# Nanobody swaps around an exposed phenylalanine of lactose-specific EIIA

A phenylalanine projects from the helical surface where this nanobody meets its target, the lactose-specific EIIA component of the bacterial phosphotransferase system. None of these binders has been made or assayed, and both structures and outcomes are computed.

Target sequence: MESIEKAAFQIISSAGDALSMMFEALKLSRNGNFDDAEELIKKSDSLLLEAHKAQTTLIIEESQGNKSEYSILMVHAQDHIMNAMLAKPLISELINLYRMIYQK

Starting nanobody: QLQLVESGGGLVQAGGSMRLSCAASGSISLRVMGWHRQAPGKQRELVAAIYRDLTLYDDSVKGRFTISRDNTKNTVYLQMNSLKVEDTAVYYCARLYSGSVFEADYWGQGTQVTVSS

In silico complex, binder last:
Amino acid sequence: MESIEKAAFQIISSAGDALSMMFEALKLSRNGNFDDAEELIKKSDSLLLEAHKAQTTLIIEESQGNKSEYSILMVHAQDHIMNAMLAKPLISELINLYRMIYQK
Amino acid sequence: QLQLVESGGGLVQAGGSMRLSCAASGSISLRVMGWHRQAPGKQRELVAAIYRDLTLYDDSVKGRFTISRDNTKNTVYLQMNSLKVEDTAVYYCARLYSGSVFEADYWGQGTQVTVSS
């Protein structure tokens, strides 16, 4: 189904971009660029929200009809969301550690 | 600033083929890239998108158009086969946010594709 394929593409790409932005924010924080890091984290949060919206659409459509043909694609897409969701609190704590190091 | 420069447009007969190229001034390897088109009097619409190995196509072009990328050249391609008069539009290369509506943060200037009957 085209809407499921589109949703899976959106989930995978949005979660991937969010994760990339979180790692870039960590690199910025390592170098003391906390304002830029905070801006990237805000963008990554927005992308994760978009991934969740696309996931919700996919779950609703599966509950209403066309489930089995896209189960592997859905699992793969959810793996990307879960990776980004795990990374978020870990990277947040690492950024906080860098802030403490730059405070004296 | 990322700059995107399209090339390869022009006039082609219906049933013909054409390949568009989009050269980027910086790395595109980890970003969603895509092609939009805008026909006269219509809104700009997504034609194709690519993220890593994943591709997505509008239904009107599925099976006829192929998006691809060469990350070593920072270039995105759109191979267009079996062209129809309805494919006549200005085609824009874009770097896209991977959100739900495929918004672009960078657009090329566009290249005209005209399909004659």
């Amino acid at each position: 189904m085209e809407s499921i394929e589109k949703a899976a593409f959106q989930i995978i790409s949005s979660a991937g971009d969010a994760l990339s932005m979180m790692f870039e924010a960590l690199k910025l924080s390592r170098n003391g660029n906390f304002d830029d890091a905070e801006e990237l984290i805000k963008k990554s949060d927005s992308l994760l929200l978009e991934a969740h919206k696309a996931q919700t659409t996919l779950i609703i459509e599966e509950s209403q009809g066309n489930k089995s043909e896209y189960s592997i694609l859905m699992v793969h897409a959810q793996d990307h969301i879960m990776n980004a969701m795990l990374a978020k609190p870990l990277i947040s704590e690492l950024i906080n550690l860098y802030r403490m190091i730059y405070q004296k | 600033q990322l700059q995107l420069v399209e090339s390869g447009g022009g006039l082609v007969q219906a049933g013909g083929s054409m390949r568009l190229s989009c050269a980027a001034s910086g790395s595109i390897s980890l970003r969603v890239m895509g092609w939009h088109r805008q026909a006269p009097g219509k809104q700009r619409e997504l034609v194709a998108a690519i993220y890593r190995d994943l591709t997505l196509y509008d239904d009107s072009v599925k099976g006829r158009f192929t998006i691809s990328r060469d990350n070593t050249k920072n270039t995105v391609y759109l191979q267009m086969n079996s062209l129809k008069v309805e494919d006549t539009a200005v085609y824009y290369c874009a770097r896209l946010y991977s959100g739900s509506v495929f918004e672009a943060d960078y657009w090329g200037q566009g290249t005209q594709v005209t399909v004659s009957s």

Numbering is sequential along each chain and follows no antibody scheme. In the starting model, binder Val32, Ala49, Tyr51, Leu54 and Leu56 surround that phenylalanine, target Phe9. Binder Lys62 forms a salt bridge with target Glu5, while CDR3 reaches target Lys6, Ser14 and Asp17. Each design modifies the running best, initially this sequence.

## 1. p.Leu54Gly + p.Tyr57Lys

In CDR2, binder Leu54 rests against target Phe9 and Ile12, while Tyr57 has no lasting contact. The predicted effect on affinity is detrimental, and the start remains the running best. The variant cannot be placed reliably on the target. Glycine may remove useful hydrophobic cover, but the two swaps cannot be judged separately.

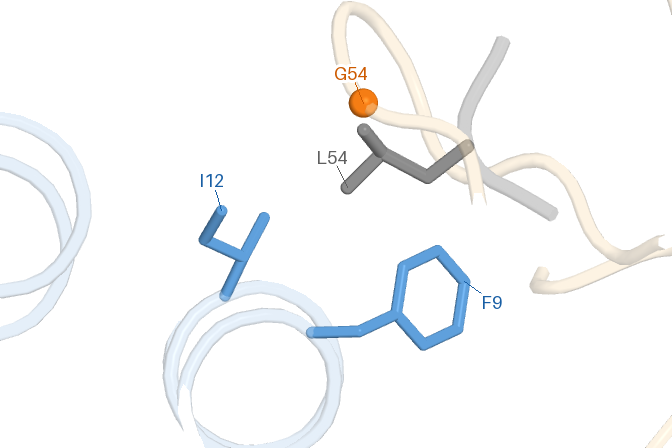
The p.Leu54Gly swap beside target Phe9 and Ile12, with the old side chain gray, the new residue orange and target residues blue. Each close-up shows one of several predicted models, with close polar atoms joined by dashes; the text goes by what most predictions agree on, which may be fewer bonds.

## 2. p.Ser100Asn

Binder Ser100, in CDR3, makes no consistent target contact. Once asparagine is in the sequence, affinity is expected to be higher, and this design becomes the running best. Asn100 grazes target Gln10. Its longer amide may suit that polar neighbour, though so light a contact is a thin explanation.

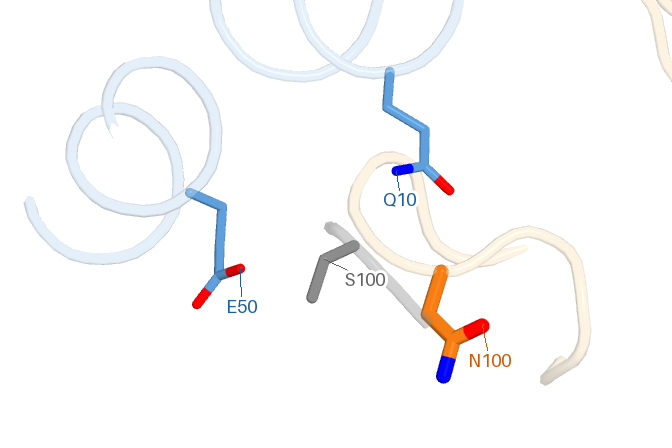
The p.Ser100Asn swap with target Gln10 and Glu50.

## 3. p.Arg31Asn

Binder Arg31, in CDR1, has no stable partner on the target. Introducing asparagine keeps predicted affinity about level, and the swap is not adopted here. Asn31 also finds no partner, which probably explains why losing the charge matters little.

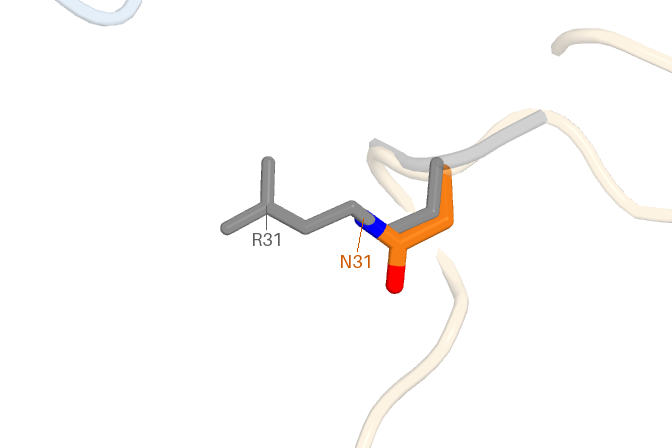
The p.Arg31Asn swap, with no target residue near enough to draw.

## 4. p.Val32Leu

Binder Val32, in CDR1, sits against target Phe9. The swap compromises modelled affinity and is dropped. Leu32 still meets Phe9 and also reaches target Ser13. Despite the added contact, the longer side chain may crowd a space that valine already fills.

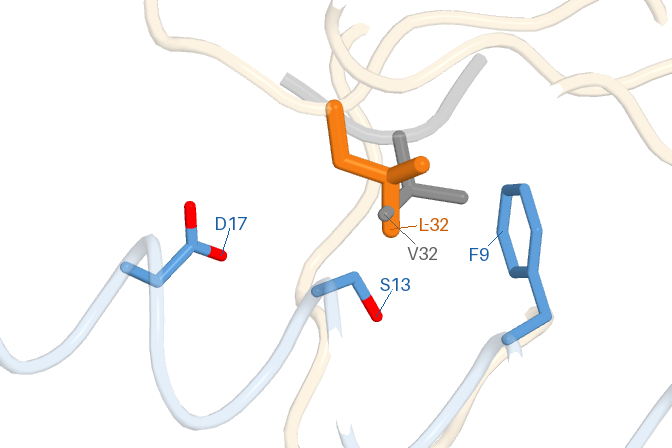
The p.Val32Leu swap with target Phe9, Ser13 and Asp17.

## 5. p.Ser98Val + p.Phe102Tyr

In CDR3, binder Ser98 touches target Ser13 and Ser14, with a backbone hydrogen bond to Ser13 and a hydrogen bond to Asp17. Binder Phe102 leans on target Lys6. The computed effect on affinity is detrimental, so neither swap is kept.

Val98 contacts target Ser13, Ser14, Asp17 and Leu47 without those hydrogen bonds, and Tyr102 stays against Lys6. The lost bonds are a plausible cause, although neither swap is isolated.

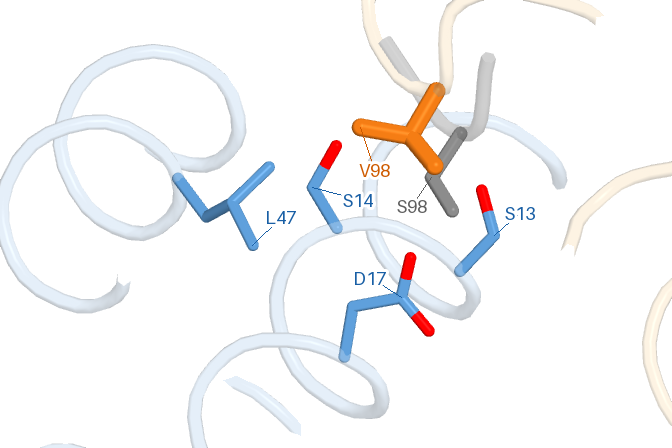
The p.Ser98Val swap with target Ser13, Ser14, Asp17 and Leu47.

## 6. p.Tyr57Trp

In the running best, binder Tyr57 of CDR2 just brushes target Met1. With tryptophan in place, predicted affinity is lower, and tyrosine stays. Trp57 makes the same faint contact, so the contacts do not explain the loss.

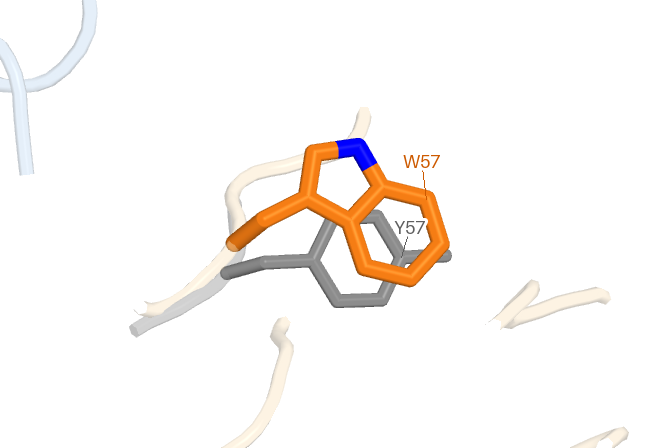
The p.Tyr57Trp swap, with no target residue within drawing range.

## 7. p.Tyr51Phe

Binder Tyr51, in CDR2, lies across target Phe9, Ile12 and Ser13. Introducing phenylalanine lowers modelled affinity, and the swap is set aside. Phe51 keeps those contacts and adds target Gly16. The hydroxyl therefore seems to matter, although no hydrogen bond to the target accounts for it.

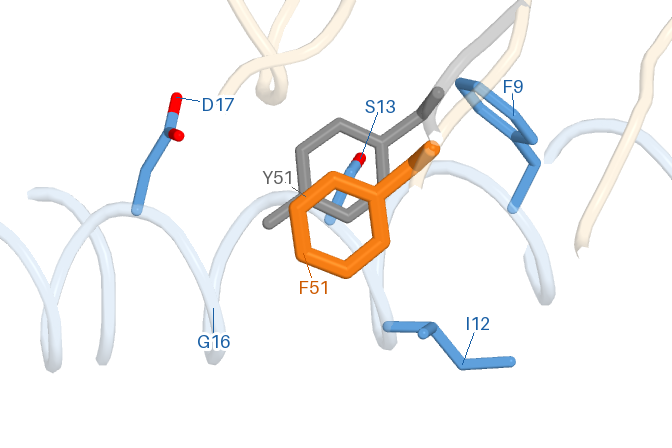
The p.Tyr51Phe swap with target Phe9, Ile12, Ser13, Gly16 and Asp17.

## 8. p.Phe102Asp

The ring of binder Phe102 lies against target Lys6. The swap boosts predicted affinity and joins Asn100 in the running best. Asp102 forms a salt bridge with Lys6, suggesting that this lysine is better served by an opposite charge than by an aromatic ring.

Other contacts shift too and may contribute. Binder Gly99 gains a backbone hydrogen bond to target Ser14, and binder Val101 settles against target Lys6 and Gln10. Binder Leu56 and Asp59 lose their contacts with target Met1.

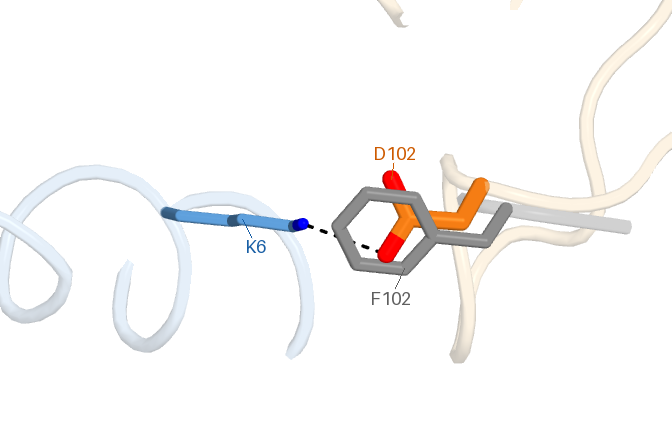
The p.Phe102Asp swap with target Lys6.

## 9. p.Arg31Asn + p.Gly99Ala

Binder Arg31 has no regular target contact, while Gly99 in CDR3 makes a backbone hydrogen bond to target Ser14. The expected effect on affinity is beneficial, and both swaps carry forward.

Asn31 remains unengaged, and Ala99 lightly touches target Gln10, Ser14, Leu47 and Glu50. Binder Ser98 gains packing against target Ser14 and Asp17, while binder Asp59 approaches the similarly charged target Glu5. Since p.Arg31Asn alone changes little in design 3, albeit in an earlier background, alanine is the likelier contributor, perhaps by stiffening the loop.

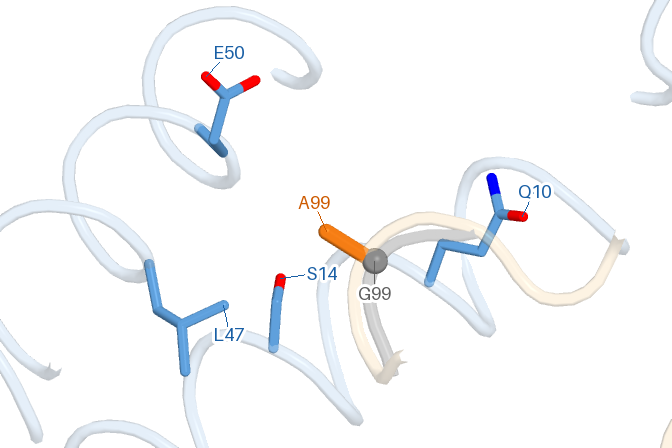
The p.Gly99Ala swap with target Gln10, Ser14, Leu47 and Glu50.

## 10. p.Leu56Ser

Binder Leu56, in CDR2, nestles among target Glu5, Lys6 and Phe9. Once serine replaces it, computed affinity is far lower, and leucine is retained. No dependable binding geometry emerges. Serine is probably too small and polar to cover the ring and the carbon stems of its charged neighbours.

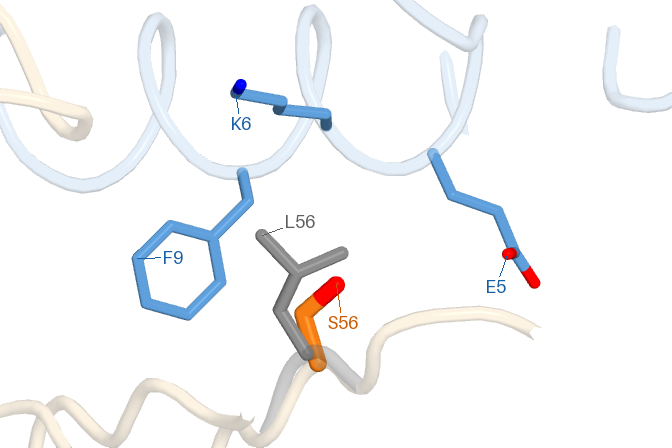
The p.Leu56Ser variant laid onto the earlier design's pose, with target Glu5, Lys6 and Phe9.

## 11. p.Leu56Glu

The same binder leucine, against target Glu5, Lys6 and Phe9, now becomes glutamate. Introducing it sharply lowers predicted affinity, leaving the running best unchanged. Again the complex cannot be modelled with confidence. Repulsion from Glu5 is possible, but the loss of a hydrophobic side chain would explain both this result and the serine one.

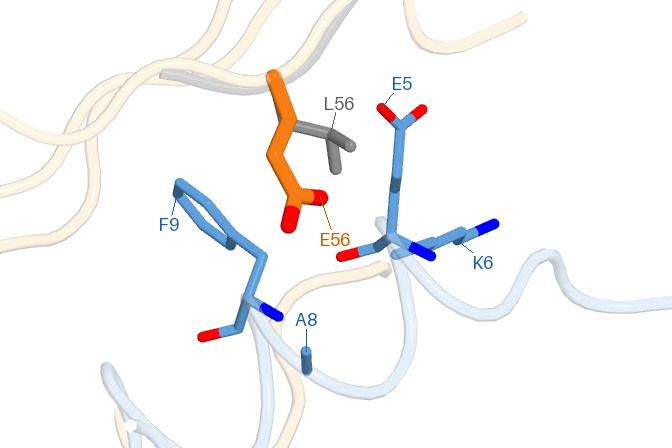
The p.Leu56Glu variant laid onto the earlier design's pose, with target Glu5, Lys6, Ala8 and Phe9.

## 12. p.Val101Ile + p.Glu103Asp

In CDR3, binder Val101 contacts target Lys6, Phe9 and Gln10, with a backbone hydrogen bond to Gln10. Binder Glu103 has no lasting partner. The pair spares modelled affinity but is not carried forward. Ile101 reproduces valine's contacts and Asp103 stays uninvolved, so both conservative swaps appear tolerated, at least together.

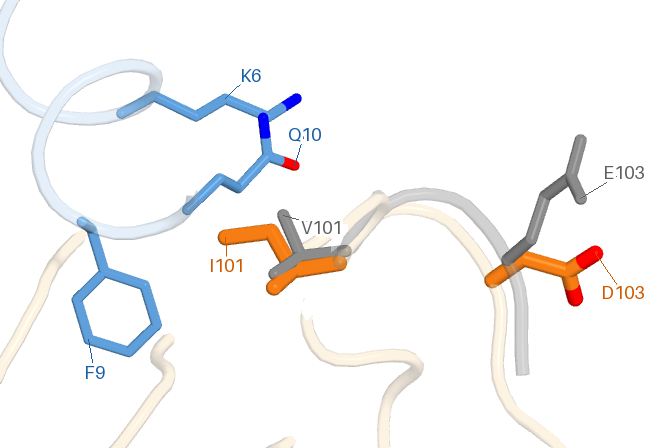
The p.Val101Ile + p.Glu103Asp swaps with target Lys6, Phe9 and Gln10.

## 13. p.Leu30Thr

Binder Leu30, in CDR1, only skims target Ser20. No appreciable effect on affinity is expected, and the running best stands. Thr30 holds no target contact, and binder Asp59 is no longer close to target Glu5. The leucine's glancing contact probably contributes little.

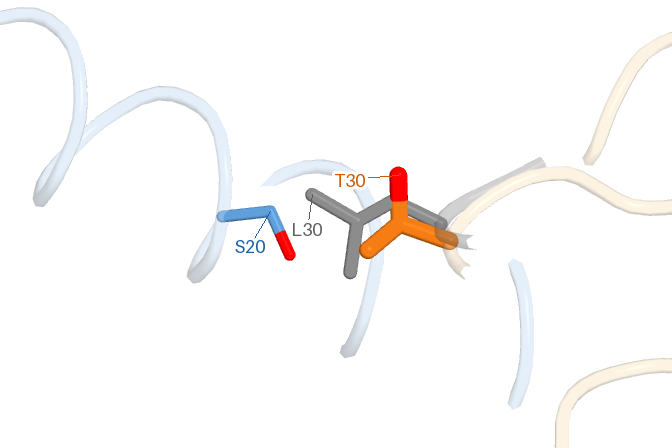
The p.Leu30Thr swap with target Ser20.

## 14. p.Ser98Asp

Binder Ser98 fits against target Ser13, Ser14 and Asp17, hydrogen bonding to Ser13 and Asp17. With aspartate in the sequence, predicted affinity is lower, so serine stays.

Asp98 keeps the packing and the backbone bond to Ser13, but trades the Asp17 hydrogen bond for a close approach of negative charges. Elsewhere, binder Arg52 gains a hydrogen bond to target Ser20 and binder Ala99 presses on target Glu50. Target Glu5 loses both its salt bridge with binder Lys62 and its proximity to binder Asp59. Repulsion may contribute, but the missing Asp17 bond is the likely cause shared with Val98 in design 5.

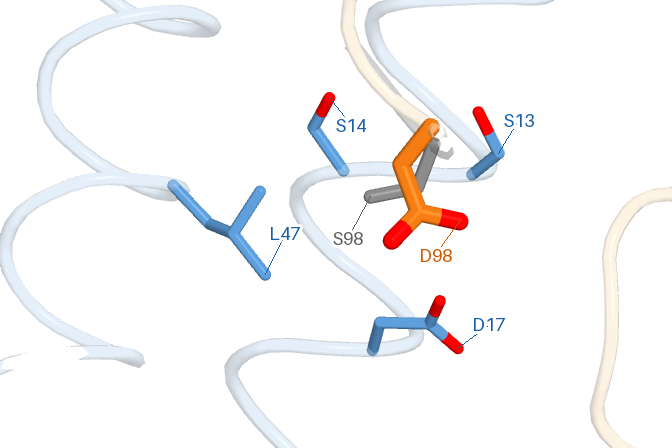
The p.Ser98Asp swap with target Ser13, Ser14, Asp17 and Leu47.

## 15. p.Asp53Gly

Binder Asp53, in CDR2, does not consistently engage the target. Introducing glycine keeps computed affinity about the same, and the swap is not taken up. Gly53 is equally detached, suggesting that the interface does not depend on this side chain.

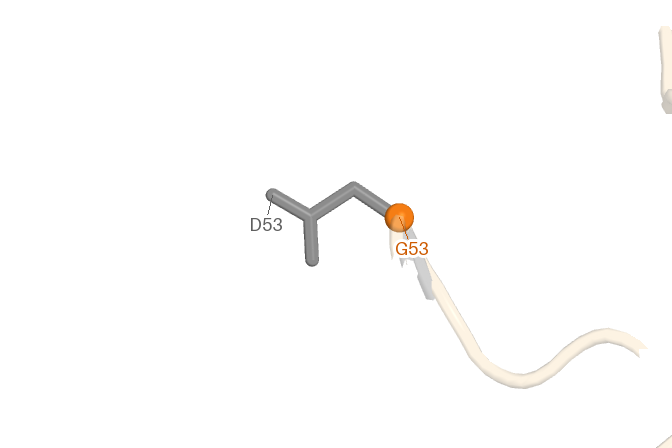
The p.Asp53Gly swap, with no target residue close enough to show.

## 16. p.Ala49Ile + p.Tyr51Ile

In CDR2, binder Ala49 touches target Phe9, and Tyr51 spans target Phe9, Ile12, Ser13 and Gly16. The pair severely compromises predicted affinity and is discarded. The model gives no trustworthy placement. Added bulk at position 49 could crowd Phe9, and isoleucine at 51 lacks the broad aromatic face, but either swap or both could be responsible.

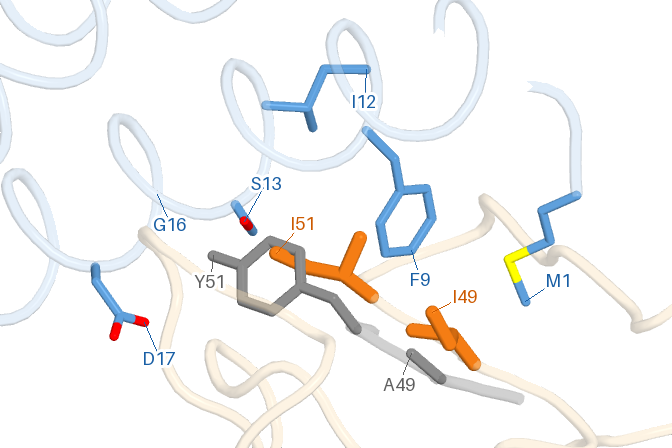
The p.Ala49Ile + p.Tyr51Ile swaps with target Met1, Phe9, Ile12, Ser13, Gly16 and Asp17.

## What the predictions favor

The overall best is design 9, carrying p.Arg31Asn + p.Gly99Ala + p.Ser100Asn + p.Phe102Asp. Its predicted binding is far better than the start's, with moderate confidence in the modelled interface.

Final nanobody: QLQLVESGGGLVQAGGSMRLSCAASGSISLNVMGWHRQAPGKQRELVAAIYRDLTLYDDSVKGRFTISRDNTKNTVYLQMNSLKVEDTAVYYCARLYSANVDEADYWGQGTQVTVSS

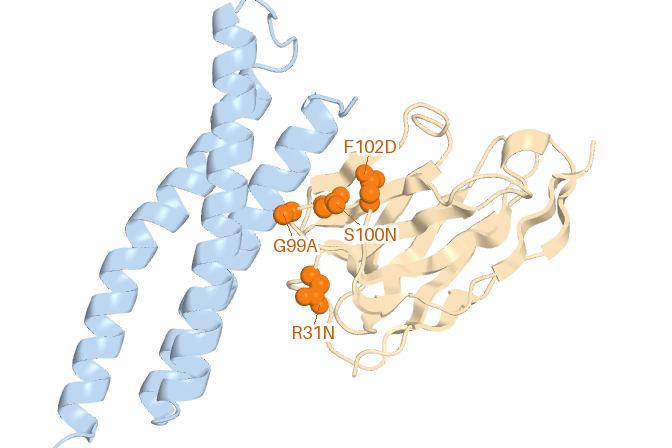
The whole final complex, with the target pale blue, the binder pale orange and side chains that differ from the start as orange spheres.

The predictions favor a close hydrophobic fit around target Phe9, built from compact binder Val32 and Ala49, tyrosine at 51 and leucines at 54 and 56. The evidence is strongest for Leu56, whereas Ala49 and Leu54 change only in pairs. Valine or isoleucine at binder position 101 completes the enclosure.

Around that core, they favor matched polar partners: binder Asp102 for target Lys6, binder Lys62 for target Glu5, and the small hydroxyl side chain of binder Ser98 for target Asp17. Ala99 and Asn100 appear to suit CDR3 despite their light contacts, while binder positions 30, 31, 53 and 103 tolerate the swaps tried.

On the binder, the predictions argue against polar or charged residues at 56, extra bulk at 32, tryptophan at 57, removing the hydroxyl at 51, and an acid at 98 facing target Asp17.